# Mutating a minibinder against a thioesterase-like protein

The target is fluoroacetyl-CoA-specific thioesterase-like domain-containing protein.

Target sequence: MRGKIEVGRTYQSQTRVEEWMTAEKAGNRGVDVLSTPMLLQLVEEAAMQCVAPLLDDGEITLGTHVDLTHLAATPVGLIVRTEVEVLKVEGRRVEYAFTAFDEREKIAEGTHERYVATREKFRERLEEKLG

Starting binder sequence: FSEKFLNEMLEYMGALLSTVDFMKKQGSSKEGILNFGEAFIEYYARKFNPEERKEFLRVLRAFLEVIA

Computed backbone of the complex, before any changes:
């Protein structure tokens, strides 16, 4: 890594909830709300971006674990603010706390783990799947 | 393509895999996974220049078909 990932490092991002980000289309009408899978993705992206400046050119991070509690629904059109903080670093493993808010309240919290991997090794795994 | 683009593309492939895996564990249908995955891919493709966007779409759509 070109820089050290330190405990207490933070990052935040904001995302407006779009219609495609809601629960699976079947059976959901009236009020469209942010799906849990998309909330997971918002957390993963914030955690990924948090440490990206500290990685070497051949390094990426990959999500390996999540413990997520989805506390409240967020309608389409509202903005979600996702906040992450590095809790622990053990070799190539990075653990985060996260919290997410919409414009009214906290909507999620939990922990997330990422692994700093080499790009080439991960590409090899993906090529096996595609091939 | 730049190292930055290649790294980001692979990280989004990992994120897509993680999200699809989560959806499978929740009992989402293959159709639901494909629909969500396509929208996921189109959304994140917007951050790239036209040449990068073409490659990103091609690779991630092929990957989605395999993992869904």
């Amino acid at each position: 890594m070109r820089g050290k990932i330190e405990v207490g490092r933070t990052y935040q991002s904001q995302t407006r909830v779009e219609e495609w980000m809601t629960a699976e289309k079947a059976g959901n009408r009236g009020v469209d709300v942010l799906s849990t899978p998309m909330l997971l993705q918002l957390v993963e992206e914030a955690a990924m971006q948090c440490v990206a400046p500290l990685l070497d050119d051949g390094e990426i991070t990959l999500g390996t674990h999540v413990d997520l509690t989805h506390l409240a629904a967020t309608p389409v059109g509202l903005i979600v603010r996702t906040e992450v903080e590095v809790l622990k670093v053990e070799g190539r493993r990075v653990e985060y706390a996260f919290t997410a808010f919409d414009e009214r309240e906290k909507i999620a919290e939990g922990t997330h783990e990422r692994y700093v991997a080499t790009r080439e090794k991960f590409r090899e795994r993906l090529e096996e799947k595609l091939g | 393509f730049s190292e930055k683009f290649l790294n980001e593309m692979l990280e989004y492939m990992g994120a897509l895999l993680s999200t699809v895996d989560f959806m499978k564990k929740q009992g989402s249908s293959k159709e639901g996974i494909l629909n969500f995955g396509e929208a996921f891919i189109e959304y994140y493709a917007r951050k790239f220049n036209p040449e990068e966007r073409k490659e990103f779409l091609r690779v991630l759509r092929a990957f989605l078909e395999v993992i869904a």

All structures here are computed models, and the binding outcomes are predictions drawn from them, not measurements.

## F22->L + F40->E + R46->L

Could these mutations boost the starting binder's affinity for the target?

Prediction: No, they likely reduce binding greatly. Originally, binder F22 rests against target T36, P37 and L40, binder F40 meets target W20 and Q41, and binder R46 pairs with target E18. The variant cannot be placed reliably, so its contacts are unknown. Lost aromatic packing and a lost salt bridge may both contribute. The starting design remains the incumbent.

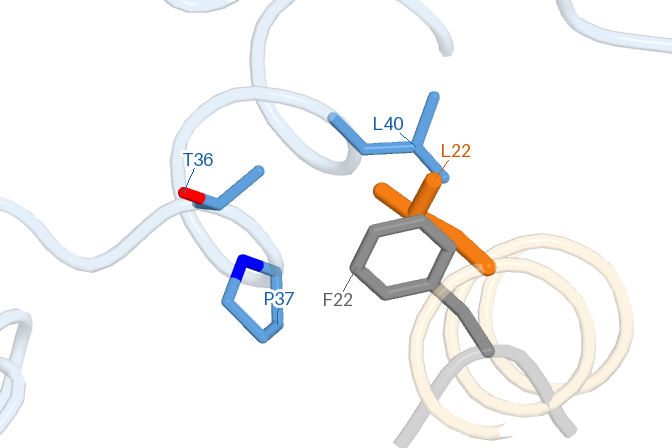
F22->L beside target T36, P37 and L40, with the old side chain gray, the new one orange and target residues blue. Throughout, dashed lines are the polar contacts of just the one model drawn; the text counts only contacts that most of the models share.

## A62->L

What consequence would you predict from A62->L for target engagement?

Prediction: Probably no change, so A62 stays. Neither alanine nor leucine at this position in the binder's third helix makes lasting contact with the target.

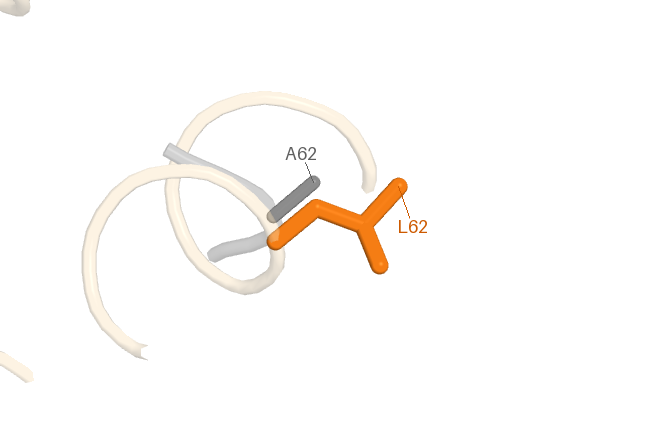
A62->L, with no target residue near enough to draw.

## S18->F

Is S18->F an upgrade over the incumbent for binding?

Prediction: Yes, it is a predicted upgrade and is carried forward. On the binder's first helix, serine's hydrogen bond to target E44 gives way to a ring lying against target L40, E44, G63 through V66, and H112. Binder T19 now hydrogen-bonds to target E44. Filling this pocket apparently outweighs some contacts lost elsewhere.

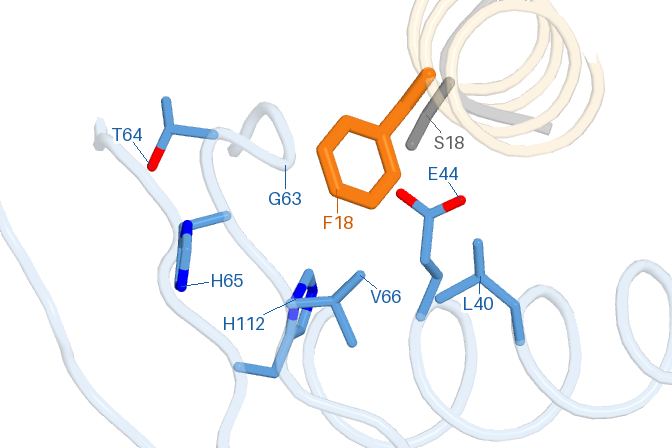
S18->F among target L40, E44, G63 through V66, and H112.

## E11->L

Would one anticipate the E11->L variant to bind less well than the incumbent?

Prediction: No, comparable binding is anticipated, and E11 stays. Leucine preserves the first helix's packing against target M48 and I60 but loses glutamate's hydrogen bond to the backbone of target T61. Easier burial of a nonpolar side chain may offset that loss.

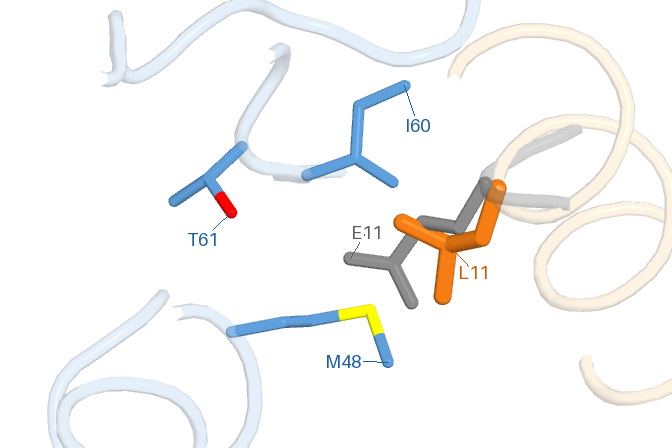
E11->L near target M48, I60 and T61.

## T19->V

Up, down or flat: how does T19->V affect binding?

Prediction: Up, in the model, making this the incumbent. Threonine, on the first helix, touches target P37 and hydrogen-bonds to target E44. Valine replaces the hydroxyl with a methyl, giving up that bond and nestling against target P37, L40 and Q41. This largely nonpolar patch seems to reward packing over the polar link.

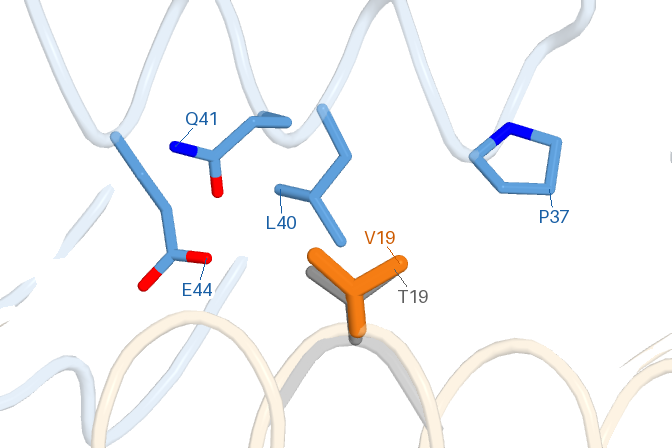
T19->V with target P37, L40, Q41 and E44.

## A15->S

Hypothetically, would A15->S make binding worse or better?

Prediction: Neither is expected, so A15 stays. Alanine, on the first helix, only grazes target Q41 and E44. Serine also brushes target M48 and R114, but its hydroxyl finds no steady partner there.

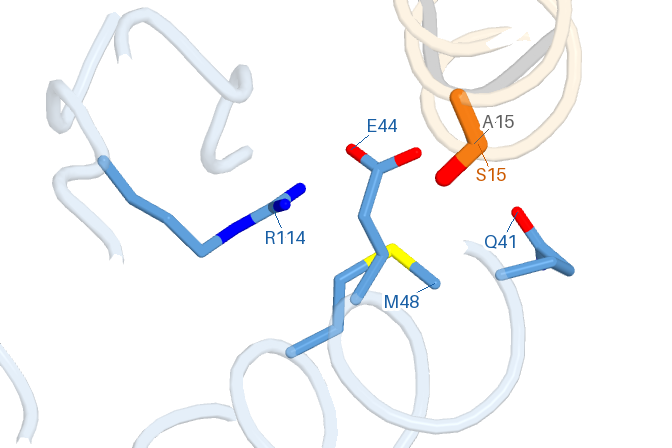
A15->S near target Q41, E44, M48 and R114.

## L6->R + E11->F + F63->Y

Could this combination boost the binder's affinity?

Prediction: No, binding likely stays level, and the incumbent stands. On the first helix, binder position 6 loses contact with target R119. Binder F11 keeps target M48 but exchanges target I60 and the hydrogen bonds to T61 for packing against E45. On the third helix, binder Y63 meets target L126 and L130 just as phenylalanine does. The individual effects may be small or may cancel.

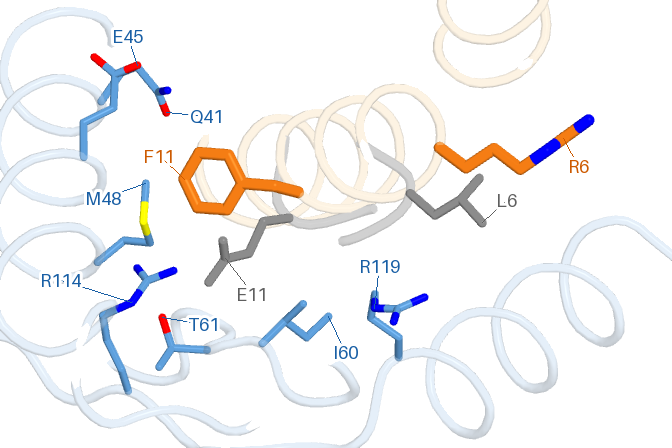
E11->F + L6->R with target residues including E45, M48, I60, T61 and R119.

## E3->L

What would you predict E3->L does to target engagement?

Prediction: Probably nothing, so E3 stays. Near the binder's N-terminus, a salt bridge to target R119 is replaced by packing against target D57. That bridge appears replaceable.

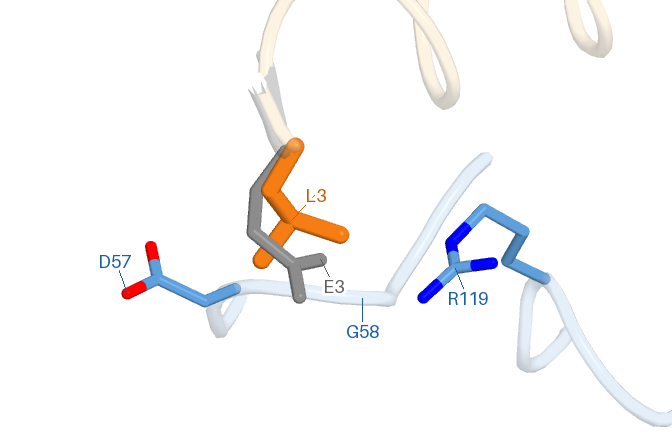
E3->L beside target D57, G58 and R119.

## M23->S + F40->Y + Y43->K

Is this variant an upgrade over the incumbent?

Prediction: No, it is a large predicted downgrade and is dropped. Binder M23 presses against target P37, which serine scarcely reaches. On the second helix, binder Y40 retains contact with target Q41, while binder K43 keeps target W20 but loses M21. Poorer coverage of nonpolar surface is a plausible cause, though no single mutation can be blamed.

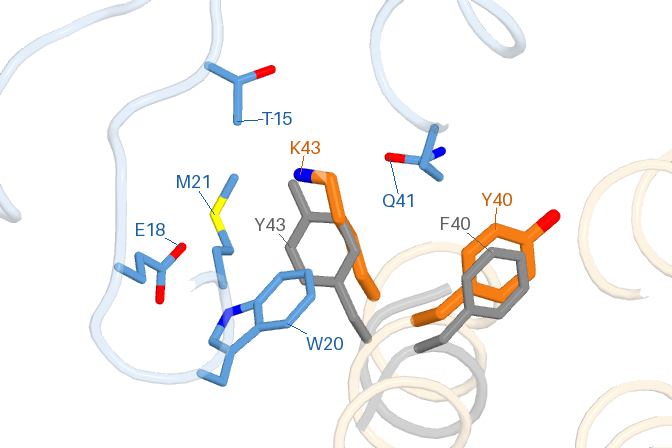
Y43->K + F40->Y with target T15, E18, W20, M21 and Q41.

## E11->M

Would one anticipate weaker binding from E11->M than from the incumbent?

Prediction: No, similar binding is expected, and E11 remains. Methionine lies against target M48 and I60 without glutamate's hydrogen bonds to target T61. Every side chain tried here reaches target M48, suggesting that packing can stand in for those bonds.

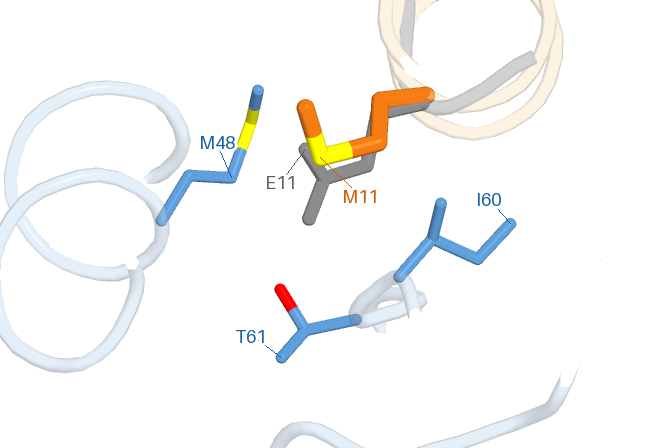
E11->M near target M48, I60 and T61.

## Y43->F

Up, down or flat: where does Y43->F take binding?

Prediction: Flat, as modeled, so Y43 stays. Both rings cover target W20 and M21, which suggests that the hydroxyl contributes little.

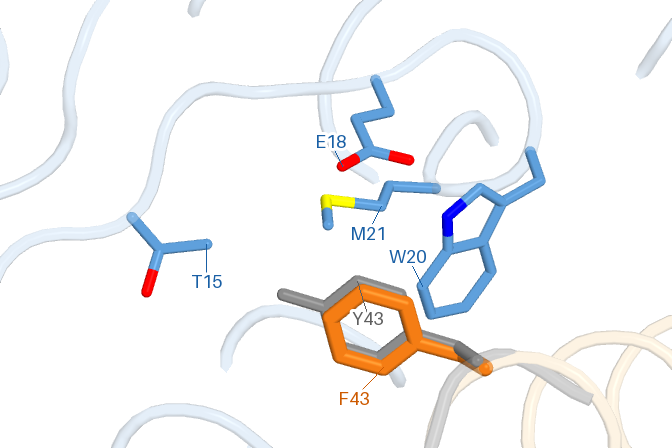
Y43->F beside target T15, E18, W20 and M21.

## A15->M + F18->Y + F36->R

Hypothetically, would these mutations make binding worse or better?

Prediction: Much worse binding is expected, and none is kept. Binder M15 fills in against target E44, E45 and M48. Binder Y18 gains a hydrogen bond to the backbone of target V66 but loses target H112. On the second helix, binder R36 trades packing against target P37 and M38 for hydrogen bonds to target S35 and the W20 and T22 backbones. Binder V19 also loses target P37. The new bonds apparently fail to repay the disturbed packing, but the mutations' effects cannot be separated.

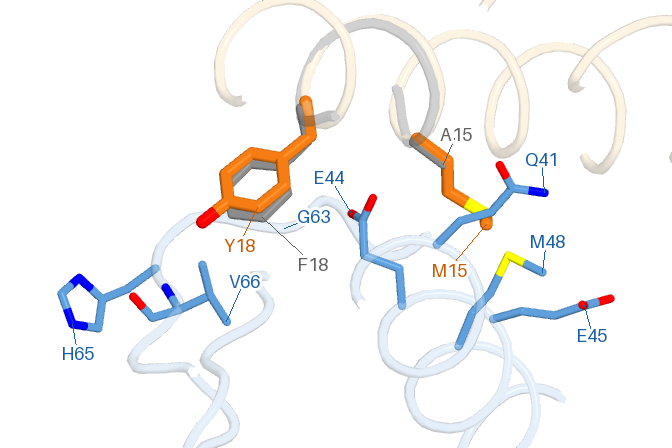
F18->Y + A15->M with target residues including E44, E45, M48, H65 and V66.

## A39->G

Could A39->G boost affinity for the target?

Prediction: Yes, it likely boosts binding, and it joins the incumbent. Alanine, on the second helix, sits against target W20, which glycine hardly touches. However, binder F36 and F40 now reach that tryptophan, and binder Y43 reaches target E18. Removing a methyl may let these rings settle closer, outweighing glycine's usual cost in a helix.

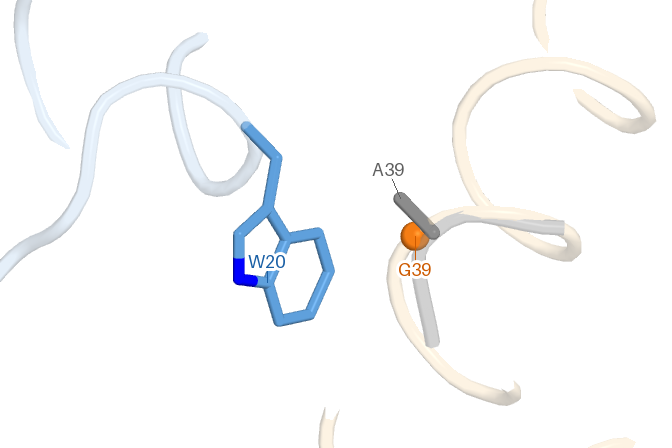
A39->G next to target W20.

## E3->D

What consequence do you predict from E3->D for engagement?

Prediction: Probably no change, so E3 remains. The shorter aspartate preserves the salt bridge to target R119. A hydrogen bond from the binder's backbone to that arginine disappears, at no evident cost.

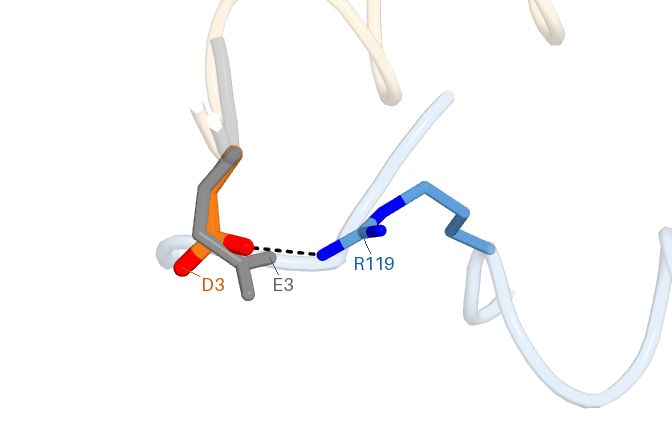
E3->D next to target R119.

## F18->I + F22->G + R46->S

Is this combination an upgrade for binding?

Prediction: No, it is a steep computed downgrade, and the incumbent holds. Binder I18 reaches only E44 and G63 of the target pocket. Binder G22 gives up target T36, P37 and L40, and binder S46 loses the salt bridge to target E18. Binder Y44 gains a hydrogen bond to target E45, but the combined losses presumably dominate.

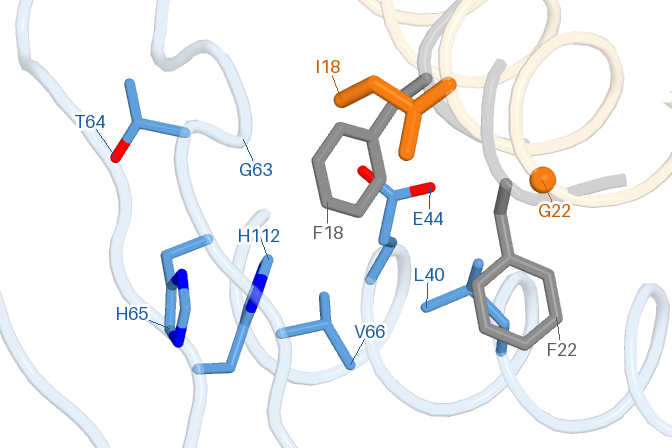
F18->I + F22->G with target L40, E44, G63 through V66, and H112.

## N7->D + L10->A + V66->K

Would one anticipate this variant to bind less well than the incumbent?

Prediction: No, better binding is expected, and all three mutations are kept. Binder D7 turns asparagine's hydrogen bond with target R119 into a salt bridge and adds a hydrogen bond to the backbone of target G58, although it lies near the like-charged target D57. Binder A10 keeps target R119 but loses F122 and R123. Binder K66 touches target L130, as valine does. The new charge pair could explain the gain, but no variant isolates it.

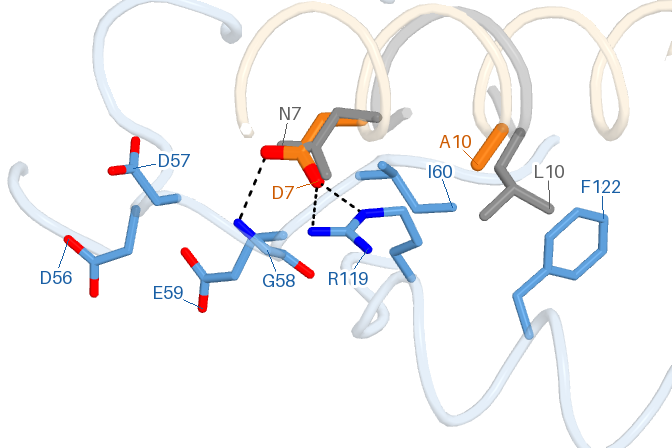
N7->D + L10->A with target D56 through I60, R119 and F122.

## What this target wants

The best design overall carries N7->D + L10->A + S18->F + T19->V + A39->G + V66->K. It is predicted to bind far better than the start, with a confidently modeled interface.

Final sequence: FSEKFLDEMAEYMGALLFVVDFMKKQGSSKEGILNFGEGFIEYYARKFNPEERKEFLRVLRAFLEKIA

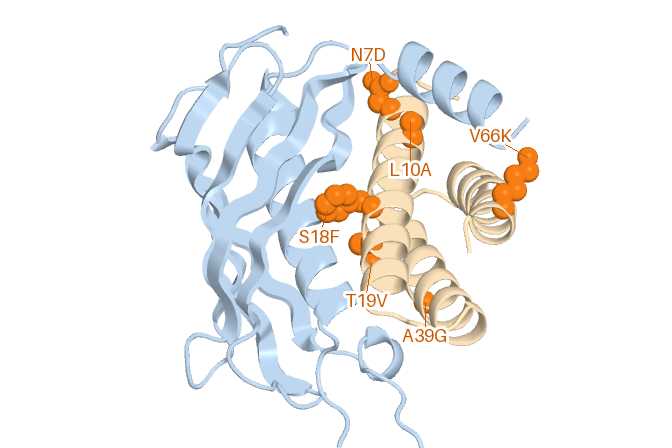
The final complex, with the target pale blue, the binder pale orange and side chains that differ from the start as orange spheres.

On the binder's first helix, the predictions favor phenylalanine at 18, filling the pocket by target L40, H65 and H112, and nonpolar valine at 19. Binder F22 and M23 extend the packing over target P37. On the second helix, they favor glycine at 39 amid aromatic rings at 36, 40 and 43, gathered around target W20.

Complementary charges flank this core: binder D7 faces target R119, and binder R46 faces target E18, though neither is tested alone. Binder positions 3, 11 and 62 tolerate the replacements tried without predicted gain.

The predictions argue against shrinking the core's nonpolar side chains or swapping its rings for charged residues. Every large predicted loss includes such a change, always alongside other mutations, and added hydrogen bonds do not rescue those variants that gain them.